# Reading an antibody interface with ThiS, edit by edit

The target is the sulfur carrier protein ThiS from Vibrio: MNIMVNEEVVLLDGVTSVSGLLTQLEIEINNIAITVNHTIVPHSCWDEFEINSGDQISLFQAIAGG

The starting design is an antibody Fv: VH: QVQLQESGPGLVKPSETLSLTCTVSGGFSSGVVYLDGWIRQPPGKGLEWIGSIFAGEITFYNPSLKSRVTISVDTSKNQFSLKMNSMTAADTAVYYCARKEVQPIKSFRHVEGIGFQYWGQGTLVTVSS VL: QSALTQPPSVSGAPGQRVAISCTGSSANIGSGYGVHWYQQLPRTAPKLLIYGNSNRPSGVPDRFSGSQSGTSASLVITGLQPEDEADYFCQSDDVSLDMAVFGTGTKVTVL

The two are predicted to dock like this:
Amino acid sequence: MNIMVNEEVVLLDGVTSVSGLLTQLEIEINNIAITVNHTIVPHSCWDEFEINSGDQISLFQAIAGG
Amino acid sequence: QVQLQESGPGLVKPSETLSLTCTVSGGFSSGVVYLDGWIRQPPGKGLEWIGSIFAGEITFYNPSLKSRVTISVDTSKNQFSLKMNSMTAADTAVYYCARKEVQPIKSFRHVEGIGFQYWGQGTLVTVSS
Amino acid sequence: QSALTQPPSVSGAPGQRVAISCTGSSANIGSGYGVHWYQQLPRTAPKLLIYGNSNRPSGVPDRFSGSQSGTSASLVITGLQPEDEADYFCQSDDVSLDMAVFGTGTKVTVL
Repeated sequence: MNIMVNEEVVLLDGVTSVSGLLTQLEIEINNIAITVNHTIVPHSCWDEFEINSGDQISLFQAIAGG
Repeated sequence: QVQLQESGPGLVKPSETLSLTCTVSGGFSSGVVYLDGWIRQPPGKGLEWIGSIFAGEITFYNPSLKSRVTISVDTSKNQFSLKMNSMTAADTAVYYCARKEVQPIKSFRHVEGIGFQYWGQGTLVTVSS
Repeated sequence: QSALTQPPSVSGAPGQRVAISCTGSSANIGSGYGVHWYQQLPRTAPKLLIYGNSNRPSGVPDRFSGSQSGTSASLVITGLQPEDEADYFCQSDDVSLDMAVFGTGTKVTVL
């Protein structure tokens, strides 16, 4: 399926959740936030939140003091 | 334009808990992620970072204060809050809330330090009998 | 290190150049996250003046400049003006403590 990650088209195979997406992208989960279609998905929802074709995904990371 | 305003009691008795709320005009916008922080300044002294909360859930606390501090967000009210237990006279200070807008990472591992862009006007909290 | 070291005060006449040092360690200034500077006018909240060592937010005059080398940073004010009389604080993240660290503050006096 085709999705957008930080304005880039990404091709995924078999991904159905936020957790599955982050695993396929090999992204560390430390201090990361994610939005799906402009909605923040809390960490507690990552295993169950479904990713659909055409979804727009943004990744954010921060440090303690900005 | 983003504006921040602290609210809460100006006087707290020793051993009691401080509760402050920062109300943000311009709010939490769809698709925008924030780092929200609390910083204090004792009268005539420097700035001390208390803690920050990233994206409403990931917290960073000053190790010297961590045991008595909780920072939380209420996105439905465009607010974030500070709770500090066991207040003493040494905690008398002006308390500021501050905010940074966080940009999406471009290479999945880029972290960009910009500092706190927006500050409240500050609220004096006096700890006294 | 719970605070970055700054001189307590510096002074200059109008039009002169002043520099403010900010000294830390390899765990904070030397870690590469960037040093930020804040201006605090009397009885007001801090205002972001410089970020990421040397970048100016929109609306900050170009007479303010910043730099970082090793475990130290510097804020330079050229063409010093009366409205620059304020307290100035540096700020860095500390990777060993996972915290934000402010400098001790410097009062700039315009003579």

Numbering runs sequentially along each chain. Binder residues are marked HC (heavy chain) or LC (light chain), and all others belong to the target. Every structure and outcome here is a model's prediction, not a measurement.

In the starting complex, the target's tail, Ala62 to Gly66, lies between the two chains. HC CDR-H3 reaches across the strand bearing Leu59 and Phe60, while CDR-H1 and CDR-H2 meet the stretch from Asn31 to His43. Each variant is compared with the reference, the best design so far.

## 1. HC Lys100, Ile105 and Arg109

HC Lys100 touches Gly66, HC Ile105 packs against Leu59 to Gln61, and HC Arg109 hydrogen-bonds to the Glu26 backbone. What follows from changing HC Lys100 to Gly, HC Ile105 to Ala and HC Arg109 to Lys?

Result: The trio is predicted to be helpful and becomes the reference. HC Ala105 keeps the backbone hydrogen bonds to Asn6 and Leu59, while the other two positions lose steady contact. HC Leu35 gains Ala64, so trimming may let the tail settle, but no single edit can be credited.

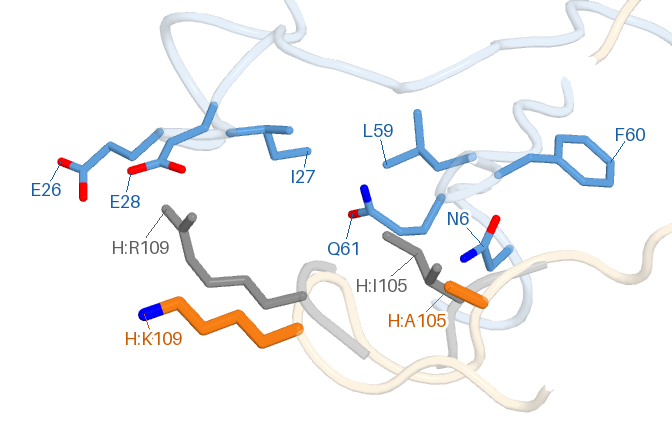
HC Ile105 to Ala and HC Arg109 to Lys, old side chains gray and new ones orange, with target Asn6, Glu26 and Leu59 in blue. Here and below, any dashes link polar atoms that lie close in one sampled model; a bond that most other predictions lack is treated as absent in the text.

## 2. HC Gly115

HC Gly115 makes a backbone hydrogen bond with Gly66. How does HC Gly115 to Lys fare?

Result: This variant is expected to be a much weaker binder. The bond disappears, the pose shifts, and HC Leu35 and HC Trp49 lose the tail. There is probably little room for a side chain here.

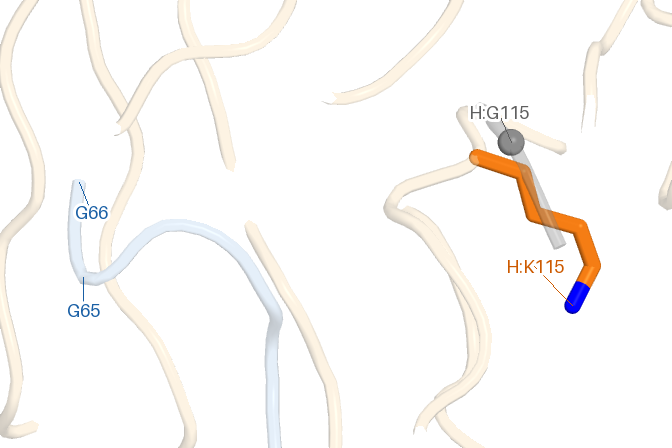
HC Gly115 to Lys beside target Gly65 and Gly66.

## 3. HC Val111

HC Val111 rests against Gln61 and Ile63. What does HC Val111 to Tyr do?

Result: The edit is predicted to be harmless, though no advance, so the reference stays. The ring meets the same two residues, suggesting spare room but little to gain.

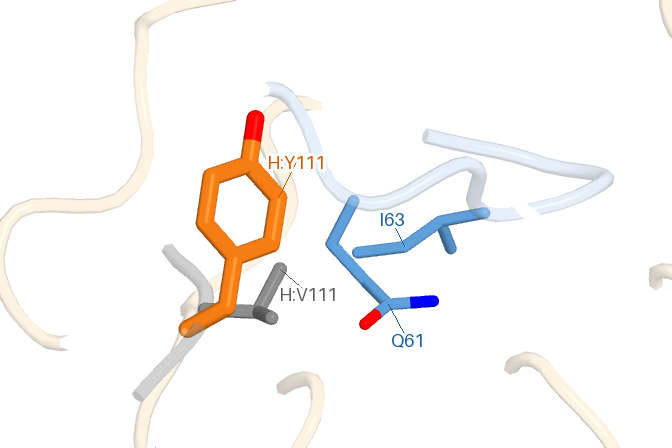
HC Val111 to Tyr with target Gln61 and Ile63.

## 4. HC Phe60 and Gly115

HC Phe60 covers Asn31 and Ala62 to Ala64, and HC Gly115 bonds to Gly66. What about HC Phe60 to Asn with HC Gly115 to Phe?

Result: Together they are predicted to be severely damaging. HC Asn60 retains only Ile63, the Gly66 bond goes, and the pose shifts. The tail contacts lost in variant 2 vanish again, so replacing the glycine could be explanation enough.

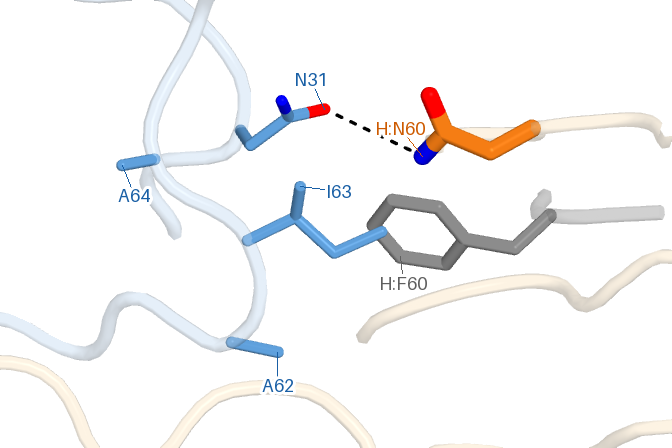
HC Phe60 to Asn facing target Asn31, Ala62, Ile63 and Ala64.

## 5. HC Glu57

HC Glu57 touches Pro42 and His43 and hydrogen-bonds to the His43 backbone. How does the charge reversal HC Glu57 to Arg turn out?

Result: It is expected to hurt. Arginine still touches His43 but bonds to the Ile32 backbone instead. A carboxylate can accept a hydrogen bond from a backbone NH, which arginine cannot, and that may be the difference.

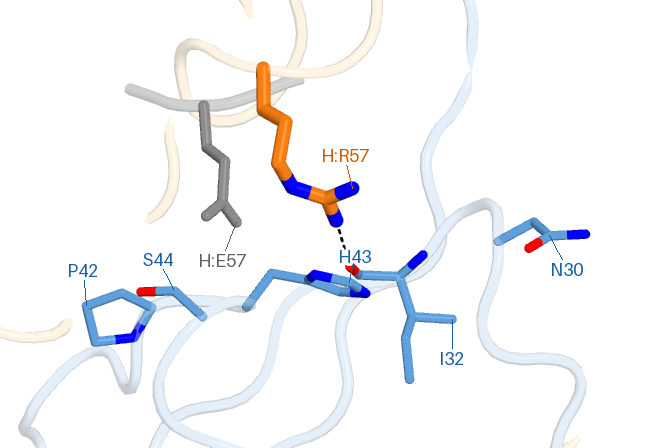
HC Glu57 to Arg among target Ile32, Pro42 and His43.

## 6. HC Glu57, HC Ile58 and LC Gln91

HC Glu57 holds His43, HC Ile58 contacts Asn31, Ile32 and Ala62, and LC Gln91 bonds to the Gly65 backbone. What if we change HC Glu57 to Asn, HC Ile58 to Thr and LC Gln91 to His?

Result: A weaker binder is expected. LC His91 preserves its bond, but HC Asn57 loses steady contact and HC Thr58 only grazes Asn31. The smaller CDR-H2 side chains likely fall short of the target.

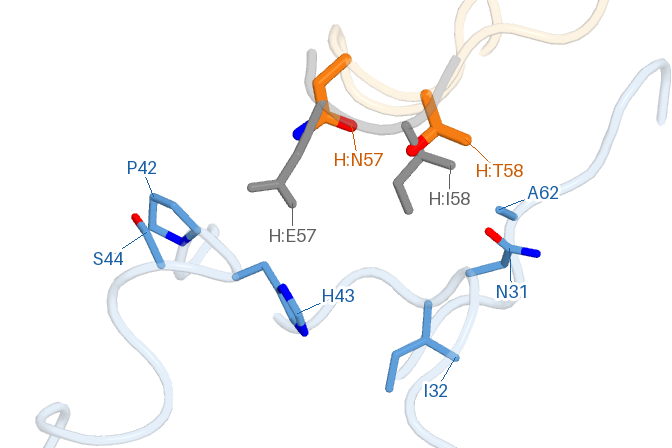
HC Glu57 to Asn and HC Ile58 to Thr near target Asn31, Ile32, His43 and Ala62.

## 7. HC Phe108 and Lys109

HC Phe108 lies against Ile27 and Leu59, while HC Lys109 has no steady partner. What comes of HC Phe108 to Tyr with HC Lys109 to Arg?

Result: The pair is predicted to be advantageous and is carried forward. Tyrosine adds Val5, Glu8 and Leu25, and the restored arginine bonds to the Leu25 backbone. Nearby, HC Lys106 and HC Ser107 gain hydrogen bonds to Glu7 and Glu8. A ring with a polar tip plausibly suits this greasy patch with its charged rim, though the edits are not tested separately.

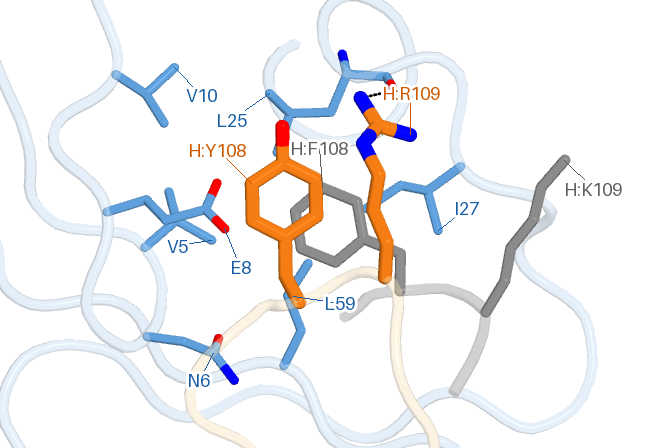
HC Phe108 to Tyr and HC Lys109 to Arg with target Val5, Glu8, Leu25, Ile27 and Leu59.

## 8. HC Gly31

HC Gly31 only brushes Thr35, His38 and Thr39. What is the effect of HC Gly31 to Lys?

Result: The edit is expected to help, and this variant is the new reference. Lysine hydrogen-bonds to Thr39, apparently reaching a polar partner that glycine leaves unused.

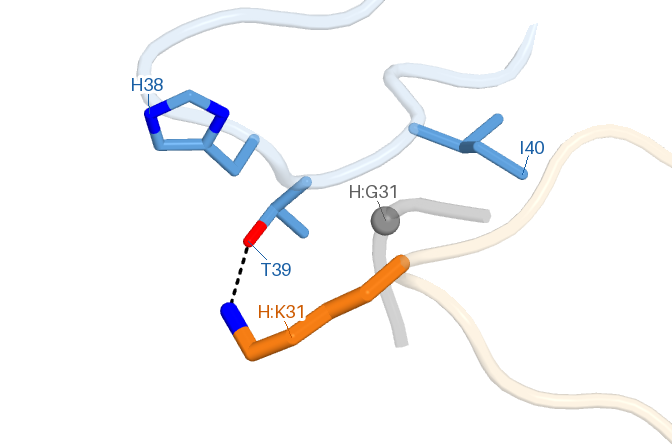
HC Gly31 to Lys by target His38, Thr39 and Ile40.

## 9. HC Val33, Leu35 and Ile114

HC Val33 contacts Ile40 and Phe60, HC Leu35 meets Ala64 and Gly65, and HC Ile114 bonds to Gly66 through its backbone. How do HC Val33 to Trp, HC Leu35 to Ile and HC Ile114 to Pro fare together?

Result: The combination is predicted to be harmful. Tryptophan spreads onto Ala33 to Thr35 but leaves Ile40, and isoleucine leaves Ala64. Proline, lacking a backbone NH, loses the Gly66 bond, and CDR-H1's bonds to Thr39 and Ile40 also go. The added packing seemingly cannot repay these losses.

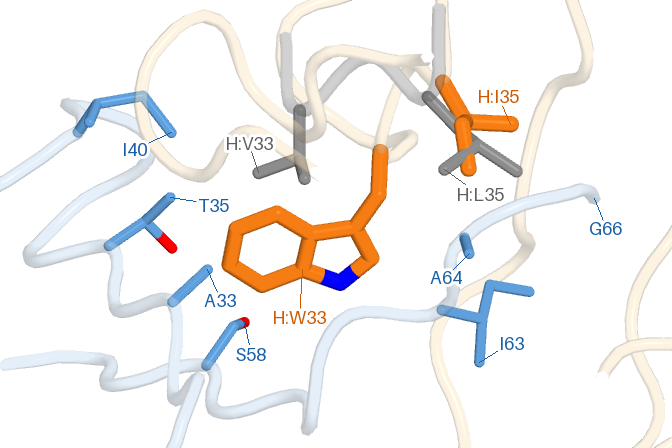
HC Val33 to Trp and HC Leu35 to Ile with target Ala33, Thr35, Ile40, Ile63 and Ala64.

## 10. HC Val33, Ser52 and Ala55

HC Val33 sits on Ile40 and Phe60, HC Ser52 bonds to the Ala64 backbone, and HC Ala55 skims Ala33. What happens with HC Val33 to Pro, HC Ser52 to Gly and HC Ala55 to Ile?

Result: These edits are expected to hurt badly. Proline keeps valine's partners and isoleucine packs against Ala33 and Ile40, but glycine drops the Ala64 bond and HC Phe54 loses Phe60. The missing hydroxyl, crowding or a strained loop could each contribute.

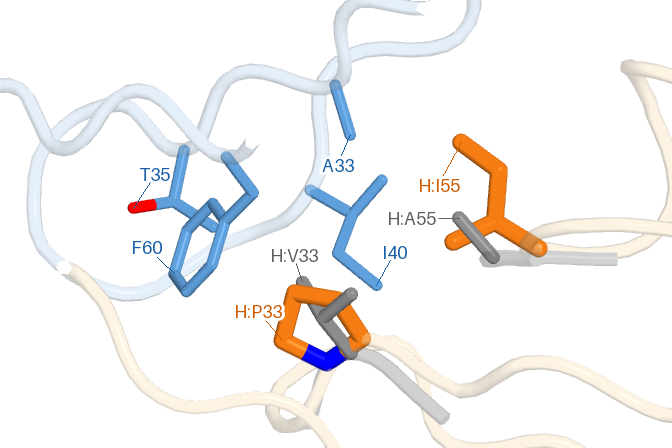
HC Val33 to Pro and HC Ala55 to Ile near target Ala33, Ile40 and Phe60.

## 11. HC Val33

HC Val33 still bridges Ile40 and Phe60. What does HC Val33 to Trp do alone?

Result: It is predicted to be strongly damaging. The ring again trades Ile40 for Ala33 to Thr35, and hydrogen bonds to Thr39, Ile40 and Glu7 are lost. Its bulk probably displaces neighbouring residues. The contacts do not explain why variant 9 suffers less.

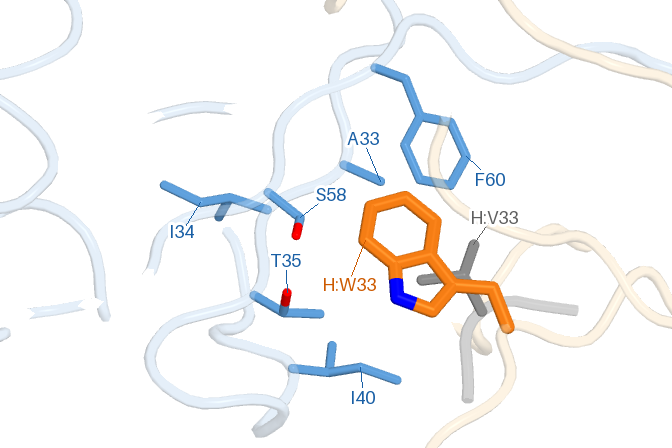
HC Val33 to Trp against target Ala33, Thr35, Ile40 and Phe60.

## 12. HC Ser30 and Val32

HC Ser30 shares a backbone hydrogen bond with Ile40, which HC Val32 touches lightly. What about HC Ser30 to Asn with HC Val32 to Thr?

Result: Both together are predicted to be tolerated, without displacing the reference. The contacts persist, presumably because neither side chain does much at the interface.

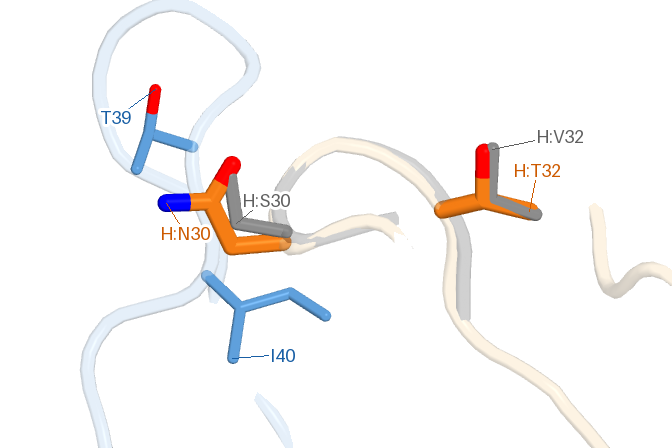
HC Ser30 to Asn and HC Val32 to Thr beside target Thr39 and Ile40.

## 13. HC Val102 and Tyr108

HC Val102 contacts Phe60, and HC Tyr108 spans Val5, Asn6, Glu8, Leu25, Ile27 and Leu59. Where do HC Val102 to Leu and HC Tyr108 to Leu lead?

Result: The expectation is a far weaker binder. HC Leu102 hardly reaches Phe60, HC Leu108 keeps only Ile27 and Leu59, and HC Lys106 lets go of Glu7. Losing the ring is a likely cause, but it is not isolated.

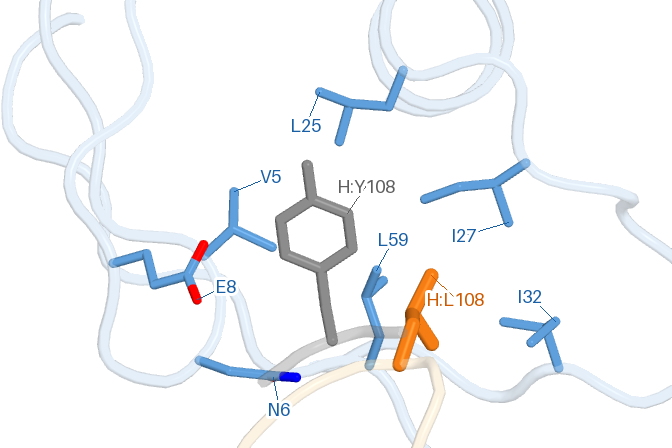
HC Tyr108 to Leu with target Val5, Glu8, Leu25, Ile27 and Leu59.

## 14. HC His110 and LC Ala100

HC His110 makes slight contact with Gln61, as LC Ala100 does with Ala64 and Gly65. What follows from HC His110 to Leu and LC Ala100 to Ser?

Result: The pair is predicted to be harmless, and the reference is unchanged. Serine settles against Gly65 while leucine stays peripheral. Small gains and losses elsewhere appear to cancel.

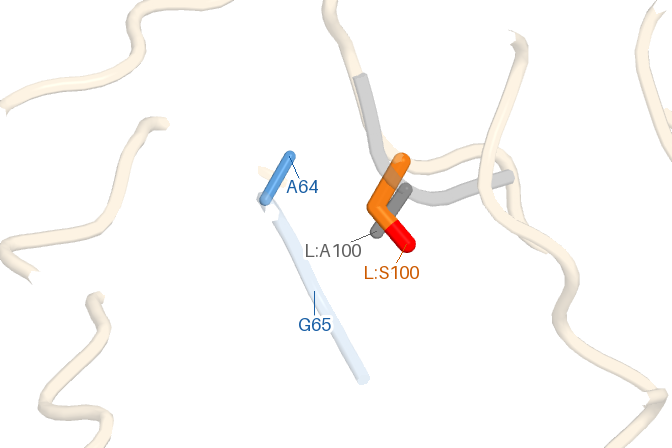
LC Ala100 to Ser next to target Ala64 and Gly65.

## 15. HC Lys106

HC Lys106 lies against Glu7, and their backbones are hydrogen-bonded. How does HC Lys106 to Leu turn out?

Result: This edit is predicted to be very harmful. Leucine scarcely meets Asn6 and Glu7, and both the backbone bond and the HC Ser107 bond to Glu8 disappear. A positive charge may help hold the loop against this acidic edge.

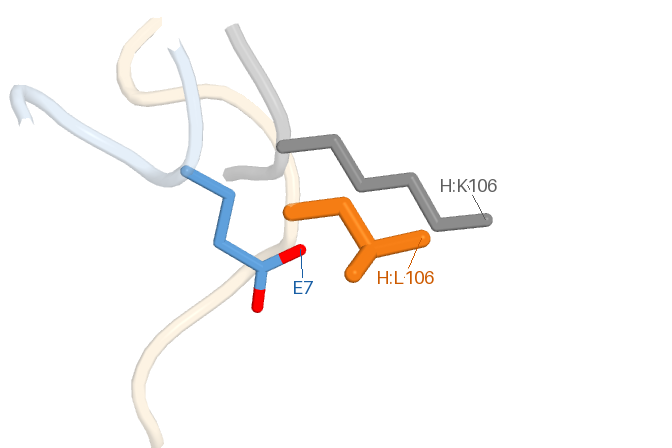
HC Lys106 to Leu at target Glu7.

## 16. HC Leu35

HC Leu35 packs against Ala64 and Gly65. What does HC Leu35 to Ile do alone?

Result: The swap is expected to hurt. Isoleucine touches Ile63 and Gly66 instead, leaving Ala64 as in variant 9. Branching nearer the backbone probably fits the tail less well.

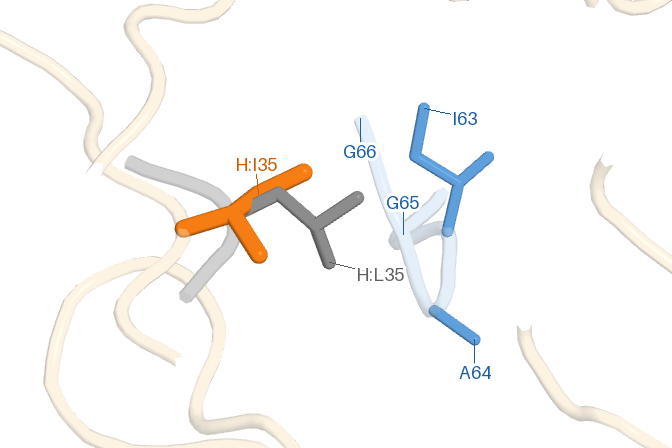
HC Leu35 to Ile along target Ile63 to Gly66.

## What ThiS wants from a binder

The best design is variant 8, which carries HC Gly31 to Lys, HC Lys100 to Gly, HC Ile105 to Ala and HC Phe108 to Tyr. Its modelled interface is confident, and it is expected to be a much stronger binder than the start.

Its sequence is: VH: QVQLQESGPGLVKPSETLSLTCTVSGGFSSKVVYLDGWIRQPPGKGLEWIGSIFAGEITFYNPSLKSRVTISVDTSKNQFSLKMNSMTAADTAVYYCARGEVQPAKSYRHVEGIGFQYWGQGTLVTVSS VL: QSALTQPPSVSGAPGQRVAISCTGSSANIGSGYGVHWYQQLPRTAPKLLIYGNSNRPSGVPDRFSGSQSGTSASLVITGLQPEDEADYFCQSDDVSLDMAVFGTGTKVTVL

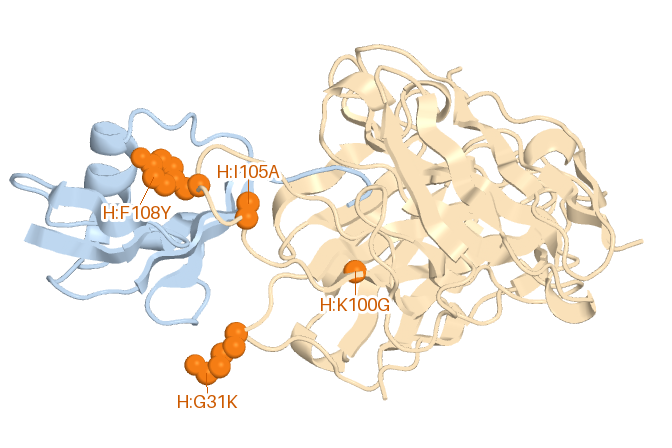
The final complex, target pale blue and binder pale orange, with side chains that differ from the start as orange spheres.

The predictions favor a snug channel for the target's tail, with glycine at HC 115, leucine at HC 35, and hydrogen bonds to the tail's backbone from HC Ser52, HC Ile114 and the light chain. Along CDR-H3, they favor lysine at HC 106 beside Glu7 and, on evidence from paired edits, tyrosine at HC 108 over Leu25, Ile27 and Leu59. Elsewhere they favor a compact valine at HC 33, lysine at HC 31 reaching Thr39, and glutamate at HC 57 for His43.

HC 30, 32, 110 and 111 and LC 100 accept the changes tried. The predictions argue against bulk at HC 33 or 115, a positive charge at HC 57, a hydrophobic replacement at HC 106, and extra packing bought at the cost of backbone hydrogen bonds.